The target is a tail fiber assembly protein from Enterobacteriaceae.

Target sequence: MKAPGDYPENTTPLAPATPFDKWNGSAWVTDENKLKAANIAENEFRKAQLRAQADSEIAWRQYAVDKGKATEEEADALIEWQDYRLDLMRVDTINPVWPTPPVSQTS

Starting minibinder sequence: SSKEAEKFLFKALKEKEKYADDPEKLKKLAKALKKYMKKNKKLSKDNKTLFKALISLVEVKIEFLESAEAAKAAQ

A model of the two together, with the target as the first chain:
Amino acid sequence: MKAPGDYPENTTPLAPATPFDKWNGSAWVTDENKLKAANIAENEFRKAQLRAQADSEIAWRQYAVDKGKATEEEADALIEWQDYRLDLMRVDTINPVWPTPPVSQTS
Amino acid sequence: SSKEAEKFLFKALKEKEKYADDPEKLKKLAKALKKYMKKNKKLSKDNKTLFKALISLVEVKIEFLESAEAAKAAQ
Repeated sequence: MKAPGDYPENTTPLAPATPFDKWNGSAWVTDENKLKAANIAENEFRKAQLRAQADSEIAWRQYAVDKGKATEEEADALIEWQDYRLDLMRVDTINPVWPTPPVSQTS
Repeated sequence: SSKEAEKFLFKALKEKEKYADDPEKLKKLAKALKKYMKKNKKLSKDNKTLFKALISLVEVKIEFLESAEAAKAAQ
């Protein structure tokens, strides 16, 4: 049955391939606004995940430093994670340039 | 707390991927996200932004799945 809102003349192969497709009258094409919004949303989540990791790495090292119990490696790594977190906070989620996280290890 | 909200968000993000082909479970996920926001009125601005972003992504996916199903039904 055909009704208002039926798919184009070539029905089965013409279904949208991605959530970001829109019909332009002849073909499914990328809806750049939807795609951009989705990419920004994904970047927001990546930034939040990386920040949460950095916060975890900072918190226990900051405590160790505050109590005078940190090794030299732990104190140095604290600075690196703090610098990384600062760089993360400045990432533009529209056009991200991701900083490289410090290595979480005991060398 | 802000950490609890982030944990819920990250779990919900994984569920969105897990249920990528299941619109009914995605609808339940969108409802759960909206319900969490209603119950937790002191969400940070950043967490509110993430909840709204995830709800939007889930609803876009639901719309896509239902559109693809409607296309097949028109065959």

All structures and effects on binding described here are computed predictions, not laboratory measurements.

The first round applies p.Phe64Tyr to the starting design, the initial baseline, and the predicted effect is neutral. In the binder's third helix, Phe64 lies against a target loop made of Pro16, Ala17, Thr18 and Pro19. Tyrosine keeps all of these contacts except Ala17, suggesting that the ring still fits and the hydroxyl adds little. Phe64 stays.

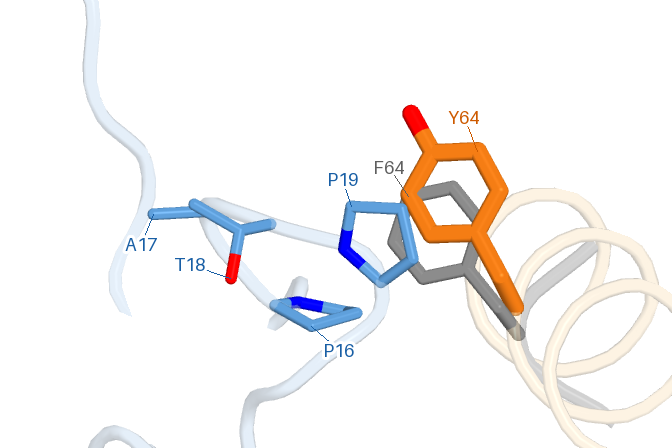
The mutation p.Phe64Tyr beside target Pro16, Ala17, Thr18 and Pro19, with the old side chain gray, the new one orange and target residues blue. Here and below, any dashes link polar atoms that lie close in one sampled model; the discussion ignores those that don't recur across predictions.

With p.Phe64Met, the design is far less likely to bind, by the model. Phenylalanine covers the target loop from Pro16 to Pro19, whereas the methionine variant cannot be placed reliably. Aromatic rings often stack well against prolines, and a flexible chain may be a poor substitute for that flat face.

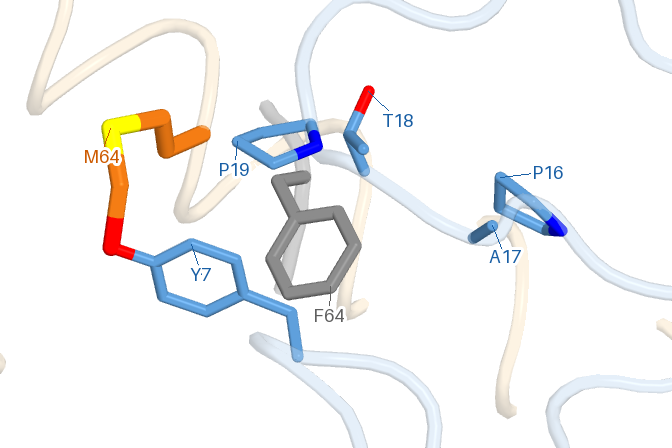
The mutation p.Phe64Met, with target Tyr7 and Pro16 through Pro19.

The next round, p.Ala70Glu, leaves predicted binding about the same. Ala70, in the binder's third helix, has no lasting partner, while glutamate reaches target Trp23. Binder Ala71 also gains target Trp23 and Trp28, binder Phe64 trades target Ala17 and Thr18 for Trp28, and binder Val60 leaves target Pro19. These gains and losses may cancel, and the mutation is not kept.

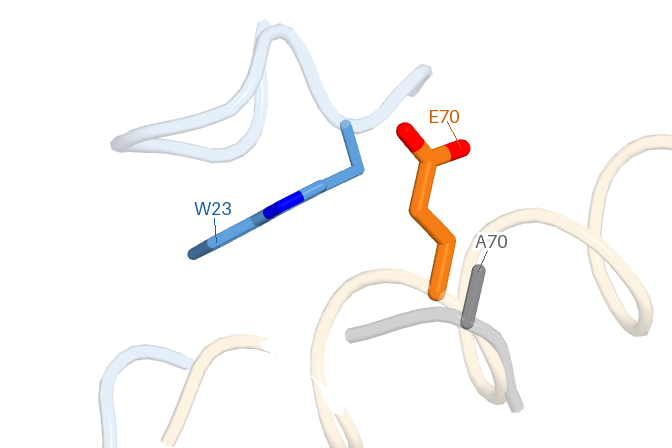
The mutation p.Ala70Glu near target Trp23, with the old binder laid onto the new pose.

For p.Leu50Phe, the predicted effect is strongly negative. Leu50 projects from the binder's third helix onto Glu44 and Phe45 in a target helix. The variant has no dependable bound arrangement, so its contacts cannot be compared, though the larger, stiffer ring may not fit the space that leucine occupies.

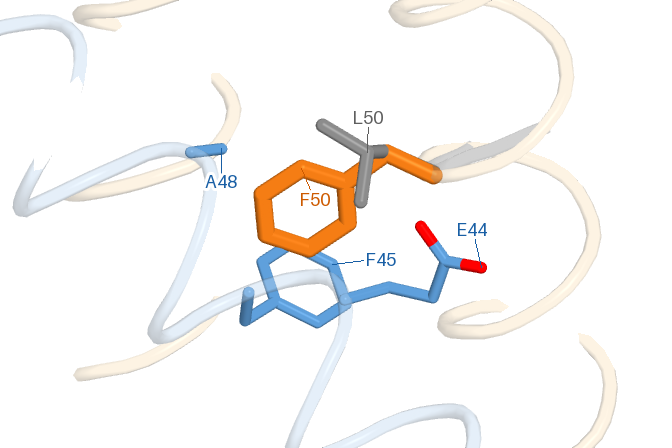
The mutation p.Leu50Phe near target Glu44, Phe45 and Ala48, with the variant laid onto the earlier design's pose.

In the binder's first helix, p.Phe10Leu makes binding less likely, by the model. Phe10 rests on target Ala48 and Gln49, but with leucine the binder's placement becomes uncertain. A small alanine leaves room on a helix surface, and leucine may lack the reach to fill it. The starting design remains the baseline.

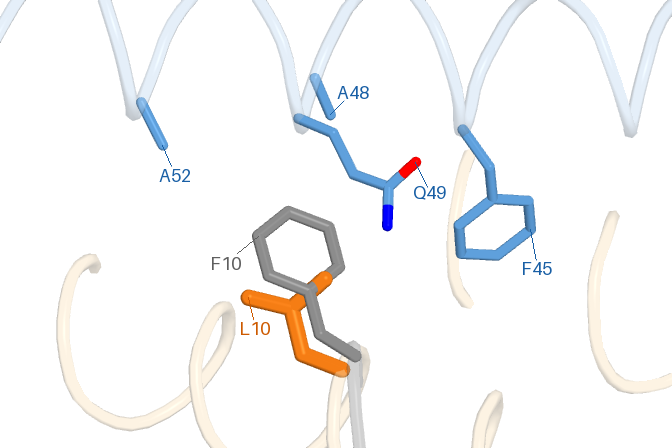
The mutation p.Phe10Leu, with target Phe45, Ala48, Gln49 and Ala52.

The mutation p.Ser56Phe has a strongly positive predicted effect. Ser56, in the binder's third helix, makes no consistent contact, whereas phenylalanine reaches target Lys34, Ala37 and Ala38. Binder Phe10 also picks up target Ala52. The target's neighboring alanines offer a shallow, nonpolar patch, and covering it with a broad ring plausibly buries surface that serine leaves open. This variant becomes the baseline.

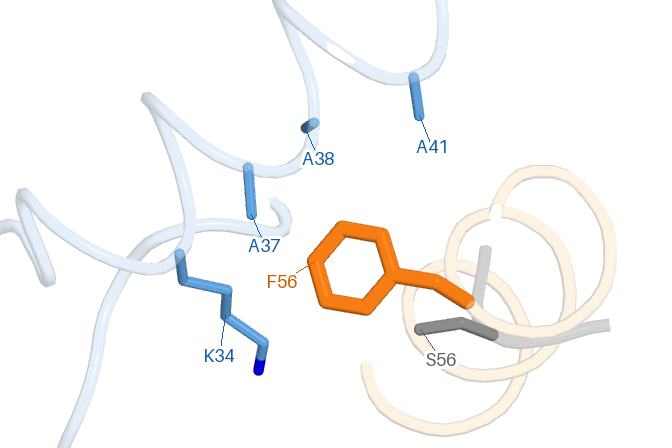
The mutation p.Ser56Phe, with target Lys34, Ala37, Ala38 and Ala41.

On that baseline, the predicted effect of p.Leu9Met is negative. Both side chains touch target Phe45 from the binder's first helix, while farther away binder Phe56 loses target Lys34. Branched leucine may sit against the target's ring more snugly than methionine, but the contacts do not clearly explain the decline. Leu9 is retained.

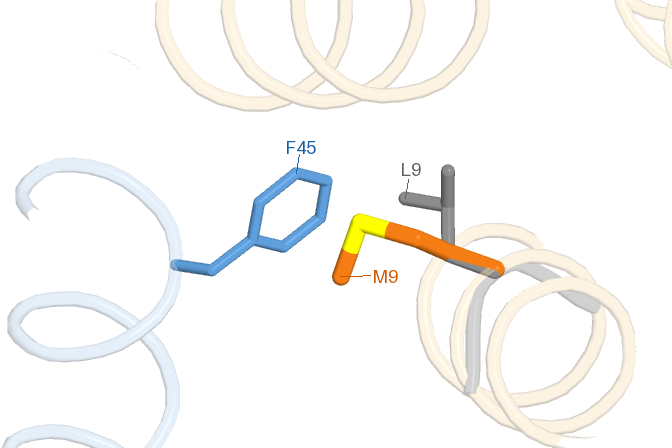
The mutation p.Leu9Met beside target Phe45, with the old binder laid onto the new pose.

By the model, p.Phe64Ala leaves the design less likely to bind. Of the target stretch from Pro16 to Pro19, alanine holds only Pro19. Binder Val60, Ser67 and Ala71 also lose target Pro19, Pro16 and Ala15, respectively. New contacts from binder Ala68, Ala71 and Gln75 to target Pro16, Trp28 and Leu14, in that order, apparently do not make up for the missing ring.

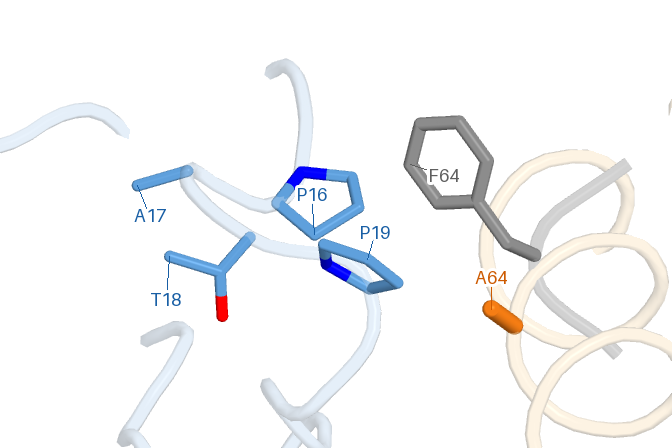
The mutation p.Phe64Ala, with target Pro16, Ala17, Thr18 and Pro19.

A round with p.Phe56Gly gives a negative predicted effect. The binder's ring covers target Lys34, Ala37 and Ala38, and glycine keeps no stable contact in its place. Glycine also tends to destabilize helices, but since serine fares poorly here too, lost packing is the simpler explanation. Phe56 stays.

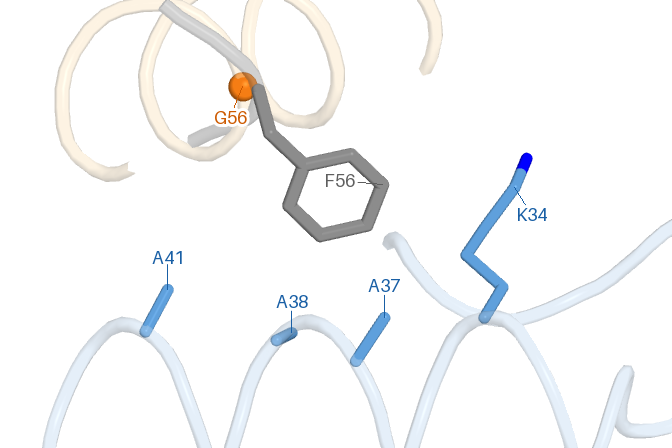
The mutation p.Phe56Gly, with target Lys34, Ala37, Ala38 and Ala41.

Tried on the baseline carrying Phe56, p.Leu50Phe makes binding far less likely, by the model. Here leucine and phenylalanine both touch target Glu44, Phe45 and Ala48, but in the variant binder Leu9 loses target Phe45. The added bulk may disturb the way the binder's helices close around that ring. An unchanged set of partners does not guarantee an equally good fit.

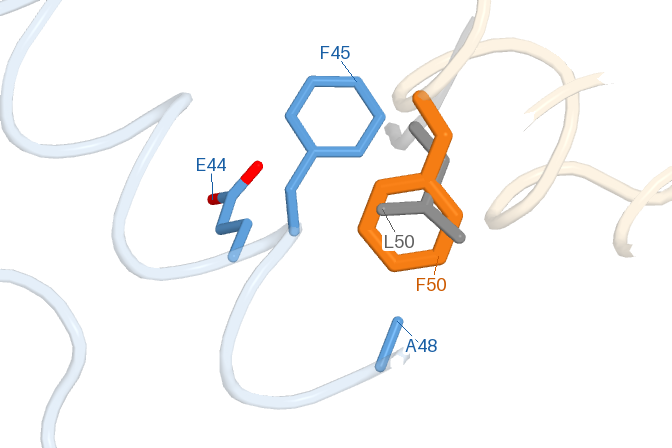
The mutation p.Leu50Phe, with target Glu44, Phe45 and Ala48.

The predicted effect of p.Phe64Ser is negative. Serine retains only Pro19 from the target loop that phenylalanine spans, and binder Val60 and Ser67 lose target Pro19 and Pro16, respectively. Methionine, alanine and serine all fall short here while tyrosine holds level, which points to a preference for an aromatic ring.

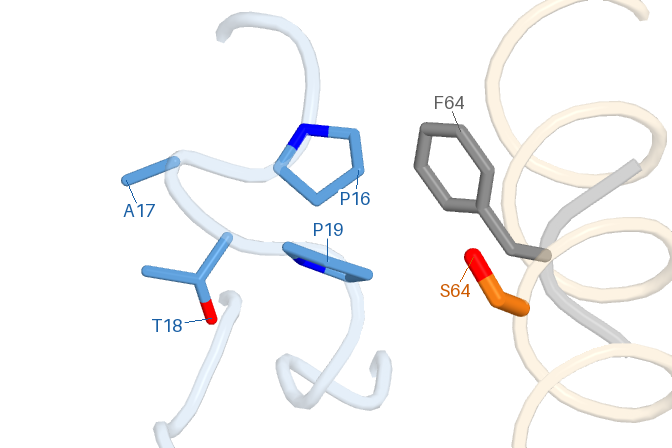
The mutation p.Phe64Ser, with target Pro16, Ala17, Thr18 and Pro19.

When p.Phe10Leu is applied to the current baseline, the predicted effect is strongly negative. Phenylalanine lies across target Ala48, Gln49 and Ala52, and leucine holds none of them. Target Arg51 switches its salt bridge from binder Glu6 to binder Asp46, while binder Leu9 and Phe56 lose target Phe45 and Lys34, respectively. Such scattered changes suggest that Phe10 helps seat the first helix, and it stays in place.

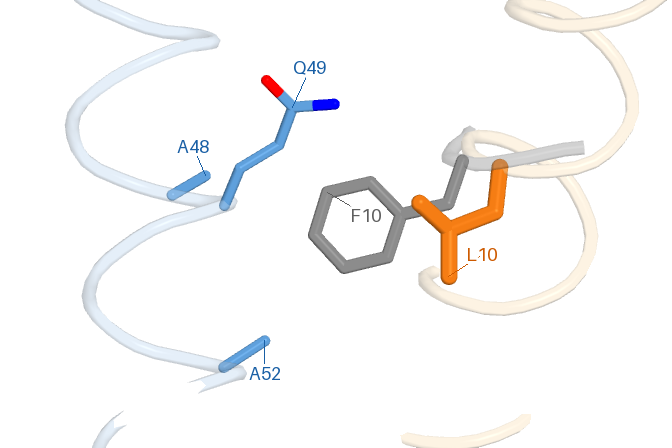
The mutation p.Phe10Leu, with target Ala48, Gln49 and Ala52.

At the binder's C-terminus, p.Gln75Arg leaves the design about as likely to bind, by the model. Neither glutamine nor arginine engages the target persistently from this position beyond the helix. The added positive charge seems to find no partner, and the baseline is unchanged.

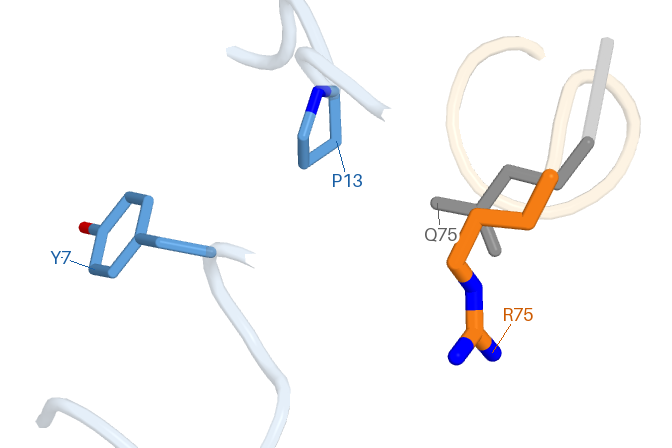
The mutation p.Gln75Arg, with target Tyr7 and Pro13.

For p.Glu15Phe, the prediction is likewise neutral. This position belongs to the binder's first helix, but neither side chain settles against the target. A large hydrophobic group presumably helps only where there is a surface within reach to cover, and the mutation is not carried forward.

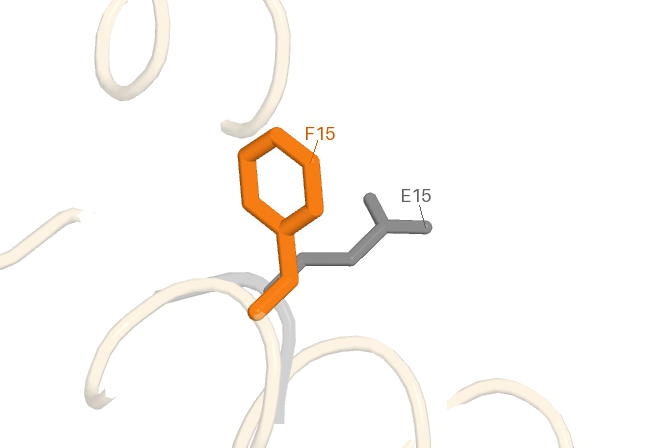
The mutation p.Glu15Phe, with no target residue close enough to be drawn.

With p.Leu13Tyr, the design is more likely to bind, by the model. Leu13, in the binder's first helix, touches target Phe45. Tyrosine preserves that contact, lies against target Glu42 and forms a hydrogen bond with it, so its ring and hydroxyl appear to suit a spot where nonpolar and charged surfaces meet. Binder Lys16 also gains a salt bridge to Glu42. Together these seem to outweigh the approach of binder Glu17 to the same negative charge, and the separation of binder Phe56 and Val60 from target Lys34 and Pro19, respectively. Tyr13 joins the baseline.

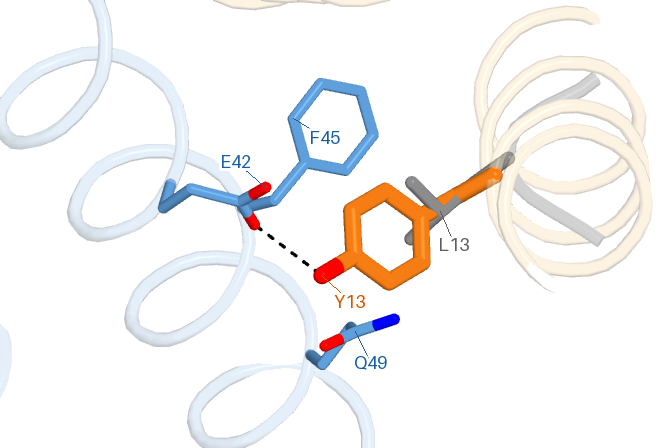
The mutation p.Leu13Tyr, with target Glu42, Phe45 and Gln49.

With both Tyr13 and Phe56 in the binder, p.Leu50Phe has a strongly negative predicted effect. Leucine contacts target Glu44, Phe45 and Ala48, whereas phenylalanine keeps Glu44 and Ala48 but loses Phe45. The penalty appears on every baseline tested, which suggests a local mismatch in shape. Leu50 is retained.

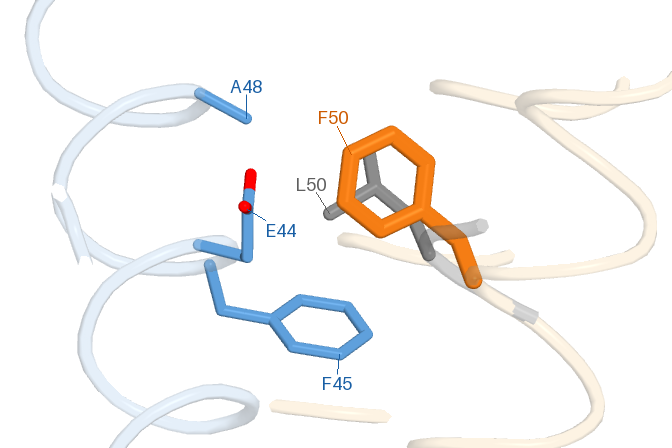
The mutation p.Leu50Phe beside target Glu44, Phe45 and Ala48.

The best design overall is p.Leu13Tyr + p.Ser56Phe. It is far more likely to bind than the starting design, by the model, and its interface is predicted with confidence.

Final sequence: SSKEAEKFLFKAYKEKEKYADDPEKLKKLAKALKKYMKKNKKLSKDNKTLFKALIFLVEVKIEFLESAEAAKAAQ

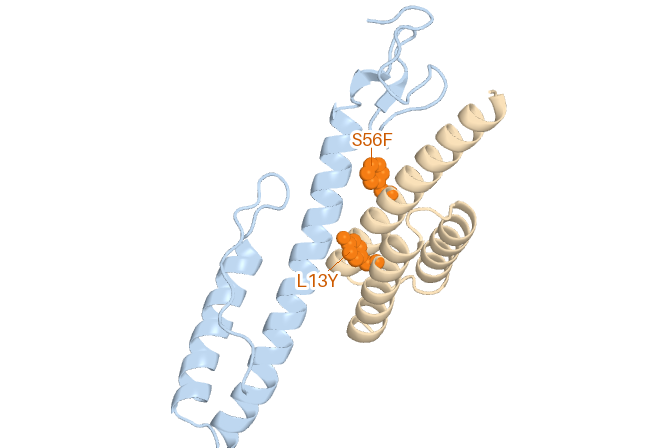
The whole final complex, with the target pale blue, the binder pale orange and the side chains that differ from the start, Tyr13 and Phe56, as orange spheres.

Against this target, the predictions favor a binder that covers both the helix face from Lys34 to Ala52 and the loop from Pro16 to Pro19. Aromatic side chains suit the patches rich in alanine or proline: binder Phe10 over target Ala48, Gln49 and Ala52, binder Phe56 over target Ala37 and Ala38, and phenylalanine or tyrosine at binder position 64 against the loop. Around target Phe45, they favor leucine at binder positions 9 and 50, and a tyrosine at 13 that can also hydrogen bond to target Glu42. The modelled interface includes salt bridges from binder Glu6, Lys16 and Glu63 to target Arg51, Glu42 and Lys34, respectively, along with packing by binder Ala53, Leu54 and Leu57, though no round tests these directly.

The changes to avoid, by the same predictions, are replacing the rings at binder positions 10, 56 and 64 with smaller or more flexible side chains, putting methionine at 9, and enlarging Leu50 to phenylalanine. The mutations tried at binder positions 15, 70 and 75 bring no predicted benefit, so added bulk or charge looks useful only where it matches the target surface facing it.